A tryptophan on one of the target's helices, with the binder's second helix lying across it, was the landmark of this site. The target was a Fido domain-containing protein from Sphingomonas sp. IBVSS2, and the binder was a 72-residue minibinder. All structures were computed, and the outcomes describe predicted interface quality, with no experiment behind them.

Target sequence: MQRLMASYPHTPDERIAALAGLHDELEPHVLGAAPAERAEEARRRTRLEFDIYRAFLRANPDISYRDPARFVRDTIEVHRRCRAGANAFRRSGVRIAAYDKSAATHFPDWRLCDSLMAELAQFVGMHIDKWPATCAMVTYGGIIHAHPFLDGNGRTARIMHNLVLHSAGCRHFLPIGLVASRTGNSLVVKLRRLVLGNDWSSLQRFLHDSYKLSQEWQTGSTEHPPASGGARSS

Starting binder: MRRAGGATLEDLVEELSEDAGDDPARRALRFARRFTRARPTSARSRSSGRTYEISLDSLDDDASNPRLVPLD

Modelled complex:
């Protein structure tokens, strides 16, 4: 009993670290097409995001996103912790450079950032008790779409996704970037469909699969890593 | 399926399932799509100050400093 319990992570922090390590041990054959540098970068970024998430919760043990003003303040504070800079939303325009045959696409006028983030926060406050996963997904995609900062929107959005789940009682840190890397998923592709086409389906599917993978890890699967020598994509 | 003790991973998996059987969850997702309807404005929005440019890759990855390219 004690030896088995000692081998399992017991705190949220230990579970996050073990989940990241488990993904690494399973990754070589699952991510056969992904470069080793890309996988290592995903692990490094996930560790940085986890450190910010954990430090934020230590300083703010009583978060509740039923309160929209708290959601907005915490988004700005999380961004500040992700990147040194102004403790406020941008005051300049931002556009996505033309890509392939597409014209450049402008994010919302910076004057709209306050109202867009307030609307996002109100949506979360209204639905967090009934639909916590939907609120977390909308937090991620909503921050990316509103693009309230010049830089650091990706990390901020992923950390806020996890803080929204935490406020709803799901005390697990979900390593979104690492899961995407391990499963051959491109977050850029999913977020592009959301921003350019208002299509949330691929992000929804990915998050569903990510929660399911985390659930399977939590149950302590006893299956050994695949013994077959061949890595296969699928 | 939610308990007074908060959401579980199982609750989150069920909530985001694509099954057609949970109309409240699908209704919430449709509402979320409409929330992000604020589209990028026309070129006239650039009159509100300097505009910076980022690559598409910066949507989910901010470990690299996106190139903030001033226009004009």
């Amino acid at each position: 009993m004690q030896r088995l319990m000692a081998s399992y992570p017991h705190t949220p922090d230990e579970r996050i670290a073990a989940l990241a390590g488990l993904h690494d041990e399973l990754e070589p054959h699952v991510l056969g097409a992904a470069p080793a540098e890309r996988a290592e970068e995903a692990r490094r970024r996930t560790r940085l995001e986890f450190d910010i998430y954990r430090a934020f919760l230590r300083a703010n043990p009583d978060i509740s996103y039923r309160d929209p003003a708290r959601f907005v303040r915490d988004t700005i504070e999380v961004h500040r912790r992700c990147r040194a800079g102004a403790n406020a939303f941008r005051r300049s325009g931002v556009r996505i450079a033309a890509y392939d045959k597409s014209a450049a696409t402008h994010f919302p006028d910076w004057r709209l950032c306050d109202s867009l983030m307030a609307e996002l926060a109100q949506f979360v406050g209204m639905h967090i008790d009934k639909w916590p996963a939907t609120c977390a997904m909308v937090t991620y995609g909503g921050i990316i779409h509103a693009h309230p900062f010049l830089d650091g929107n990706g990390r901020t959005a992923r950390i806020m996704h996890n803080l929204v789940l935490h406020s709803a009682g799901c005390r697990h840190f979900l390593p979104i970037g690492l899961v995407a890397s391990r499963t051959g998923n491109s977050l850029v592709v999913k977020l592009r469909r959301l921003v350019l086409g208002n299509d949330w389906s691929s992000l929804q599917r990915f998050l569903h699969d990510s929660y399911k993978l985390s659930q399977e890890w939590q149950t302590g699967s006893t299956e050994h890593p695949p013994a077959s020598g061949g890595a296969r994509s699928s | 399926m939610r308990r007074a003790g908060g959401a579980t991973l199982e609750d989150l998996v069920e909530e985001l399932s694509e099954d057609a059987g949970d109309d409240p969850a699908r209704r919430a997702l449709r509402f979320a799509r409409r929330f992000t309807r604020a589209r990028p404005t026309s070129a006239r929005s650039r009159s509100s100050g300097r505009t910076y440019e980022i690559s598409l890759d910066s949507l989910d990855d901010d470990a690299s400093n996106p190139r903030l390219v001033p226009l004009d």

The binder's first helix leaned on target A133 and Y211, and its second on target W200. Its strand paired with the target's G93–A97 stretch, and an acidic loop faced target arginines. Each mutant was made from, and compared with, the baseline, meaning the best design so far.

## R27L

R27L, in the second helix, gave a predicted gain and became the baseline. The arginine had made no lasting contact, whereas leucine settled against target F123, probably because a compact nonpolar side chain suited that aromatic ring. Binder R39 also reached target V195.

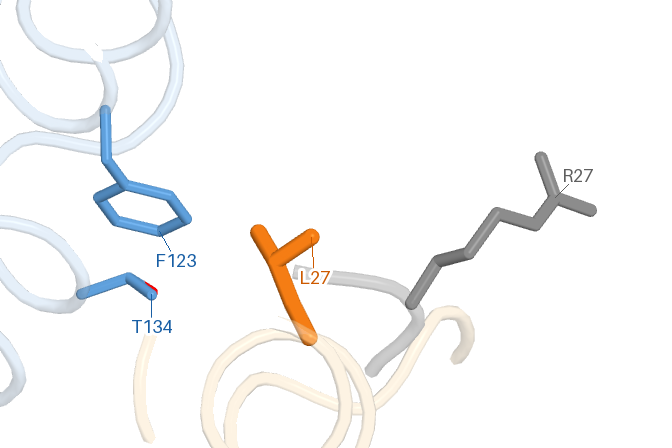
R27L near target F123 and T134, with the old binder overlaid on the new pose; the old side chain is gray, the new one orange and target residues blue. Each close-up shows one of several predicted models, with close polar atoms joined by dashes; the text follows the consensus of the predictions, so the two can differ.

## T36D and S42A

T36D in the second helix and S42A in the third left the ranking essentially unchanged. Threonine had grazed target H145 and N198, and aspartate hydrogen-bonded to H145. Alanine gave up serine's faint contact with target H106, which binder R39 also left. The new bond brought no net benefit in this pairing.

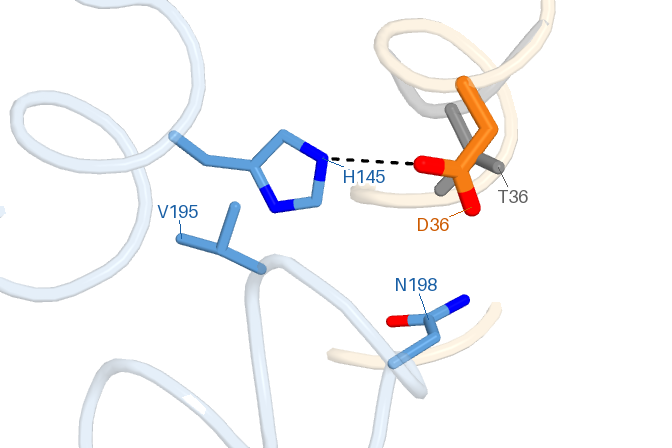
T36D with target H145, V195 and N198.

## R34L and Y52Q

The calculation disfavored R34L with Y52Q. In the second helix, R34 had rested on target L116 and formed a salt bridge with target E119, which uncharged leucine merely brushed. In the strand, glutamine kept tyrosine's backbone pairing and its contact with target L150, but lost target S92. Either loss could have mattered.

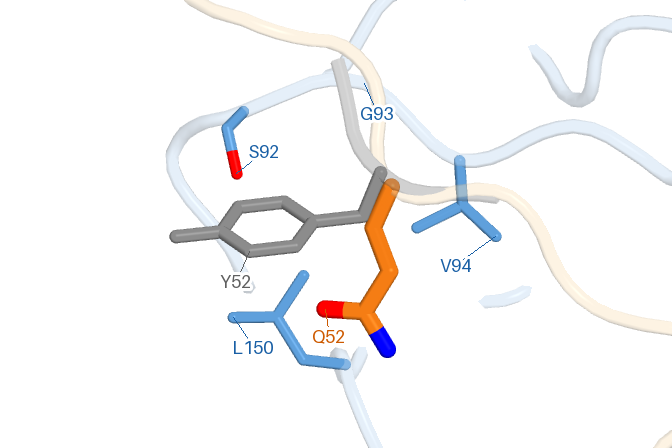
Y52Q with target S92, G93, V94 and L150.

## F35Y and P40Y

F35Y in the second helix and P40Y in the following loop ranked level with the baseline. Y35 stayed against target L116, G142 and H145, adding hydrogen bonds to the backbone of the first two. Y40 lost proline's contacts with target H106 and P108. The effects may have cancelled, or both may have been small.

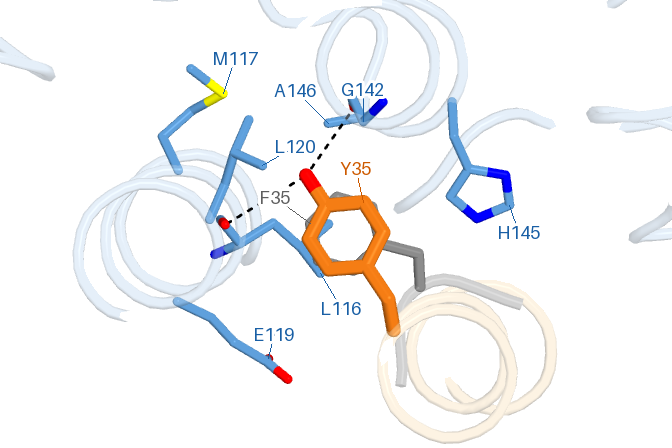
F35Y with target L116, E119, L120, G142 and H145.

## L12Y and A32D

L12Y with A32D produced a large predicted loss. In the first helix, tyrosine kept leucine's neighbors, including target L165, C170 and Y211, but binder A7 and L9 lost contact with C170. In the second, aspartate replaced an alanine resting on target W200 and hydrogen-bonded to that residue. Crowding at position 12 and a partly buried charge at 32 were both plausible causes.

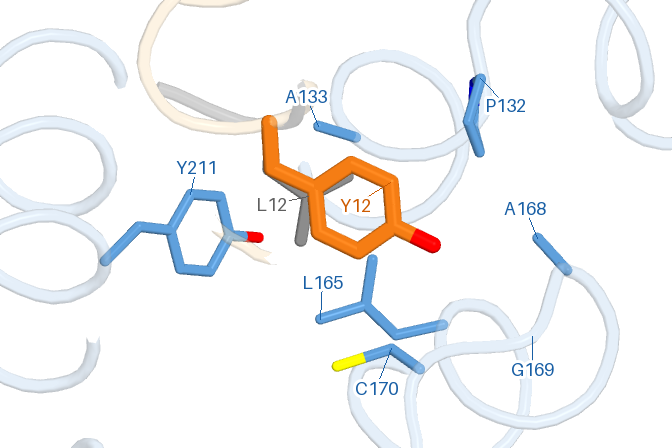
L12Y with target P132, A133, L165, C170 and Y211.

## R33Y

R33Y, in the second helix, made no appreciable difference to the prediction. Arginine and tyrosine both only skimmed target N198, suggesting that this side chain contributed little.

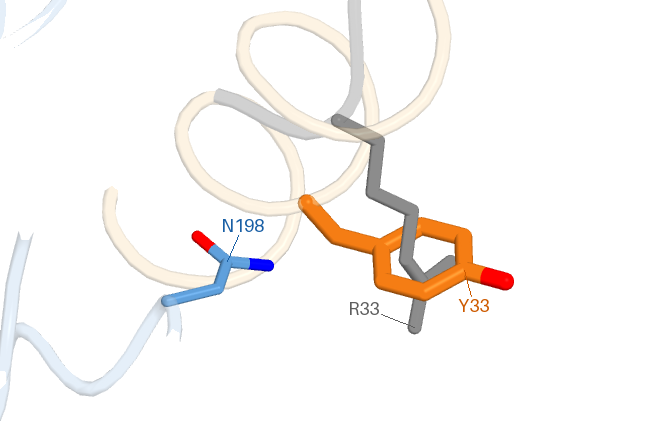
R33Y beside target N198.

## T41S

The loop substitution T41S ranked about the same as the baseline. Neither side chain engaged the target, so removing a methyl group had little to disturb.

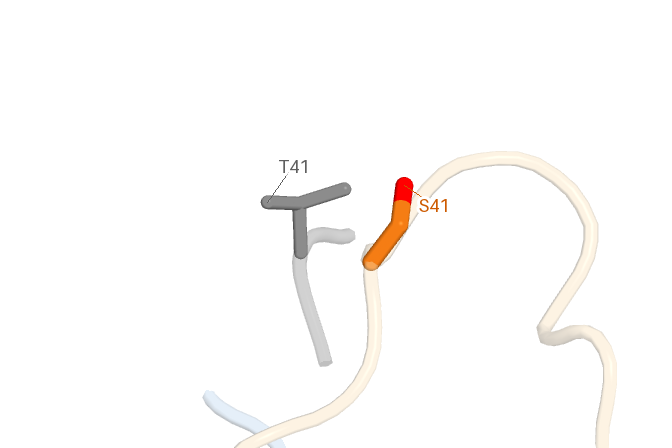
T41S, with no target residue close enough to draw.

## E53L and L56I

The mutant carrying E53L and L56I was expected to be a weaker binder. In the strand, leucine still lay against target R95 and A97 but could not form glutamate's salt bridge with R95. In the next loop, isoleucine kept leucine's contacts with target I96, Y99 and R192. The missing charge pair was the more visible explanation, although the altered branching at 56 could also have contributed.

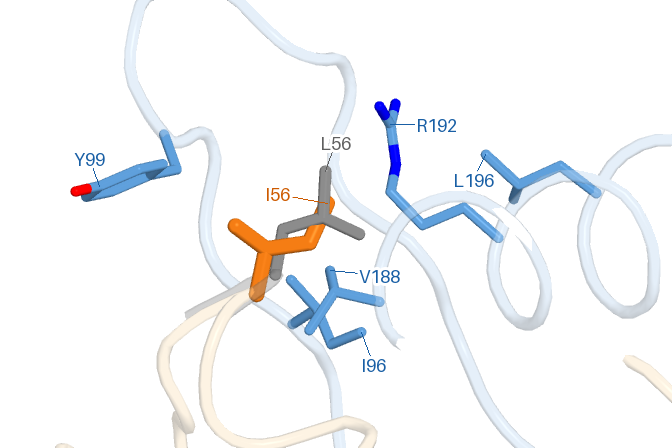
L56I with target I96, Y99, V188, R192 and L196.

## A28I

A28I, in the second helix, brought neither a predicted gain nor a loss. Isoleucine kept alanine's contact with target W200 and extended to target T134 and M137. Meanwhile binder P24 lost T134, so the extra bulk may have traded contacts more than added them.

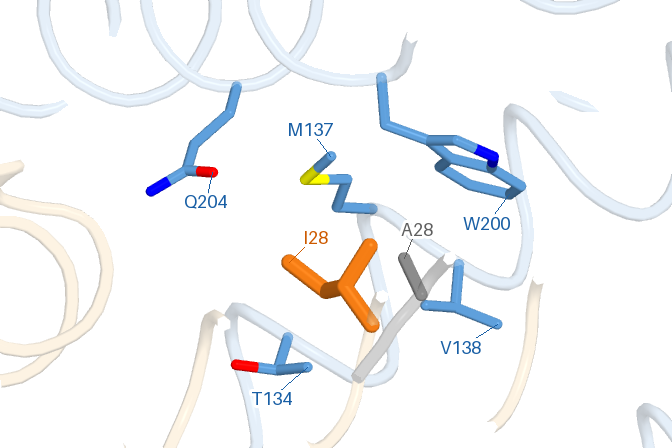
A28I with target T134, M137, V138, W200 and Q204.

## S48E and D60V

Two loop substitutions, S48E and D60V, together left the ranking where it was. Serine had sat at the fringe of target D109 and R111. Glutamate formed a salt bridge with R111 but approached the like-charged D109. Valine lost aspartate's salt bridge with target R158, kept the backbone hydrogen bond to it, and added target V188. Each position thus exchanged one thing for another.

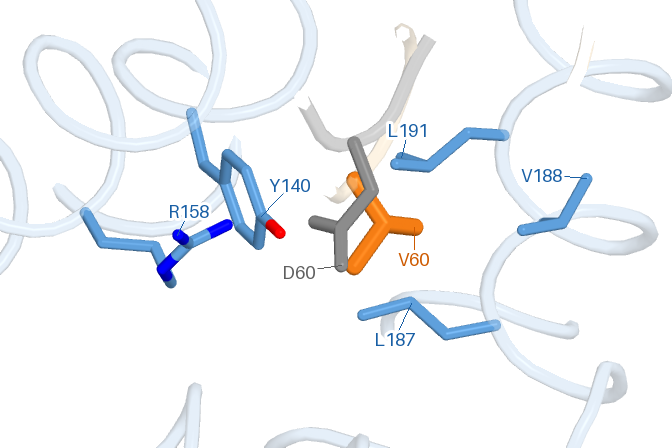
D60V with target Y140, R158, L187, V188 and L191.

## E18D

The calculation was indifferent to E18D, in the loop after the first helix. The shorter acid lost the salt bridge with target R205 and only grazed target Q204, so that bridge appeared dispensable.

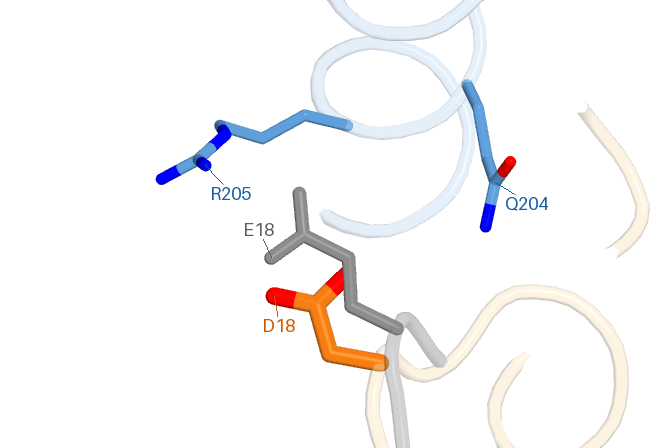
E18D with target Q204 and R205.

## T51Y and I54Q

T51Y and I54Q, both in the strand, ranked worse together. Tyrosine exchanged threonine's contact with target V94 for one with R95. Glutamine kept the backbone pairing and hydrogen-bonded to target H147 and the backbone of L150, but lost isoleucine's contact with target I96. Binder R39 and P40 also left target H106. A polar group may have suited the nonpolar spot at 54 poorly, though neither substitution was tested alone.

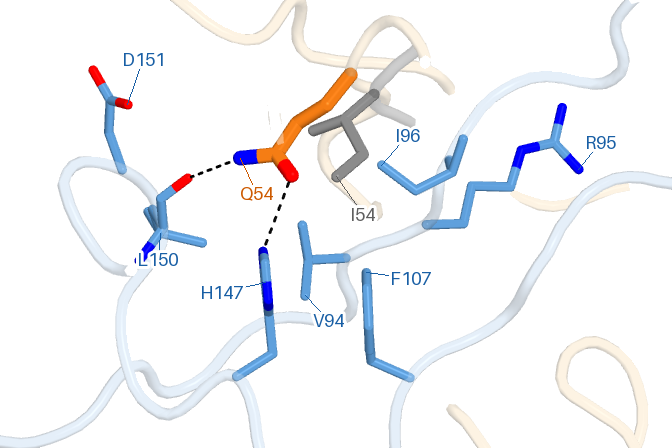
I54Q with target V94, I96, F107, H147 and L150.

## V13P and R33Q

V13P in the first helix and R33Q in the second led to a predicted loss. Proline retained valine's contacts with target Y211 and K212, and glutamine, like arginine, skimmed target N198. However, binder L12 lost target P132, and binder R34 lost its salt bridge with target E119. Proline lacks the amide hydrogen a helix needs and was the likelier cause, since position 33 had tolerated tyrosine.

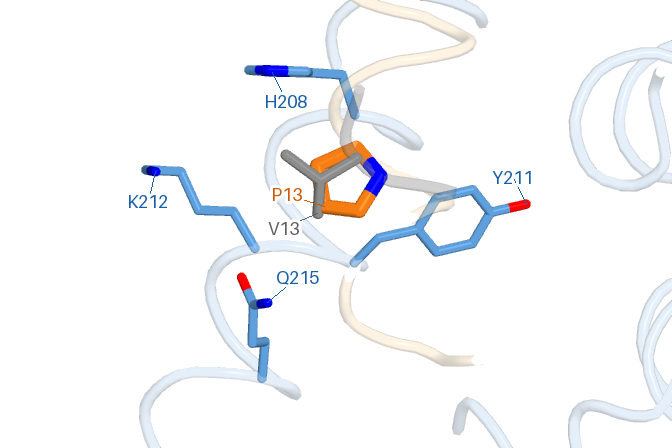
V13P with target H208, Y211, K212 and Q215.

## L68W

With L68W, in the last loop, the ranking held steady. Leucine had touched target L150, while tryptophan found no stable partner, implying that the contact counted for little.

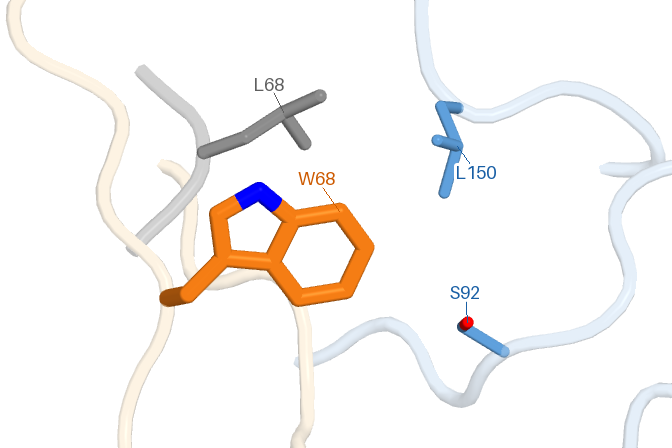
L68W near target S92 and L150, with the old binder overlaid on the new pose.

## R3F and S42A

The calculation favored R3F, in the N-terminal loop, combined with S42A in the third helix, and this mutant became the baseline. R3 had been close to the like-charged target R66, and S42 had brushed target H106. Neither replacement held a contact. Elsewhere, binder A38 and R39 gained hydrogen bonds to the backbone of target D109 and H106, respectively, and binder I54 shifted from target V94 to F107. Relief of repulsion may have helped, as S42A had brought no gain alongside T36D, but neither substitution was isolated.

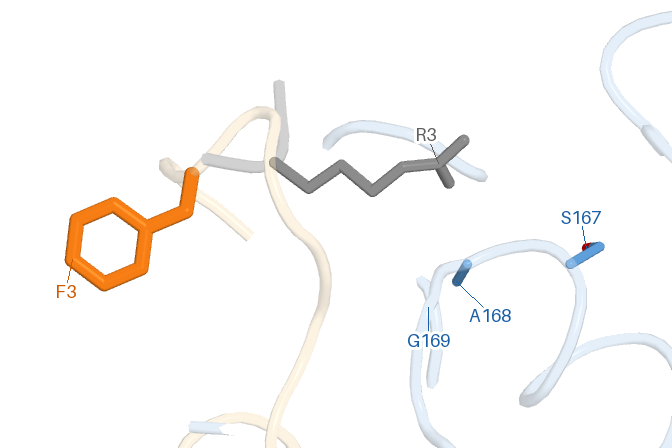
R3F near target S167, A168 and G169.

## A43S

A43S, in the third helix, ranked worse. Neither residue made a persistent target contact, so the interface offered no explanation. Serine's lower helix propensity was one possibility.

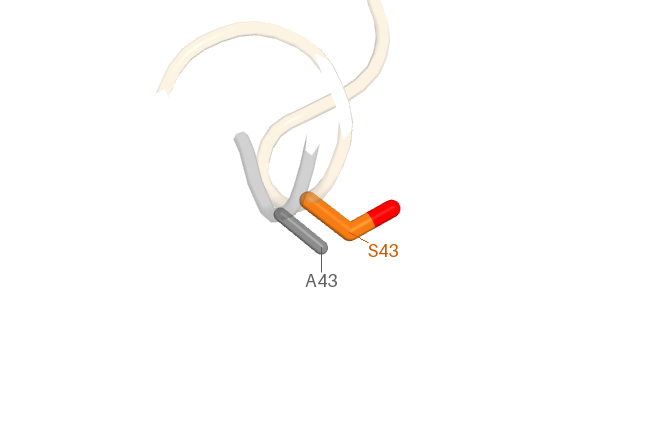
A43S, with no target residue near enough to show.

## The resulting design

The best design carried R3F, R27L and S42A. It ranked far better than the start, and its interface was predicted with confidence.

Final binder: MRFAGGATLEDLVEELSEDAGDDPARLALRFARRFTRARPTAARSRSSGRTYEISLDSLDDDASNPRLVPLD

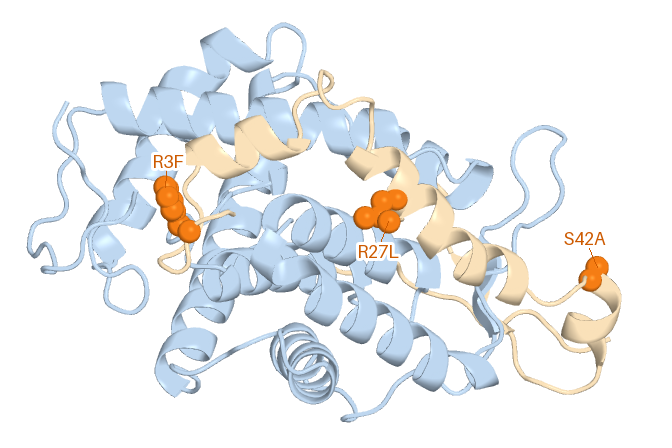
The final complex, with the target pale blue, the binder pale orange and the side chains that differ from the start as orange spheres.

## What the target wanted

The predictions favored nonpolar helical faces. Binder L9, L12, V13 and L16 covered the patch around target A133, Y211 and Q215. Leucine at 27 against target F123 was the only gain traced to a single substitution. Nearby, small A32 rested on target W200, while aromatic F31 and F35 covered the surface around target L120 and G142.

The favored design also kept the strand pairing through Y52 and I54, with nonpolar I54 and L56 against target I96. Binder R34 and E53 complemented target E119 and R95, and acidic D60 and D62 faced target R45 and R158, although D60 was replaceable alongside S48E. Positions 18, 28, 33, 41 and 68 tolerated the substitutions tried.

The calculation disfavored serine at 43, and mutants that included proline at 13, tyrosine at 12 with aspartate at 32, glutamine at 52 or 54, or leucine at 34 or 53. Apart from A43S, these warnings came from paired substitutions. New side-chain hydrogen bonds were no guarantee of a predicted gain.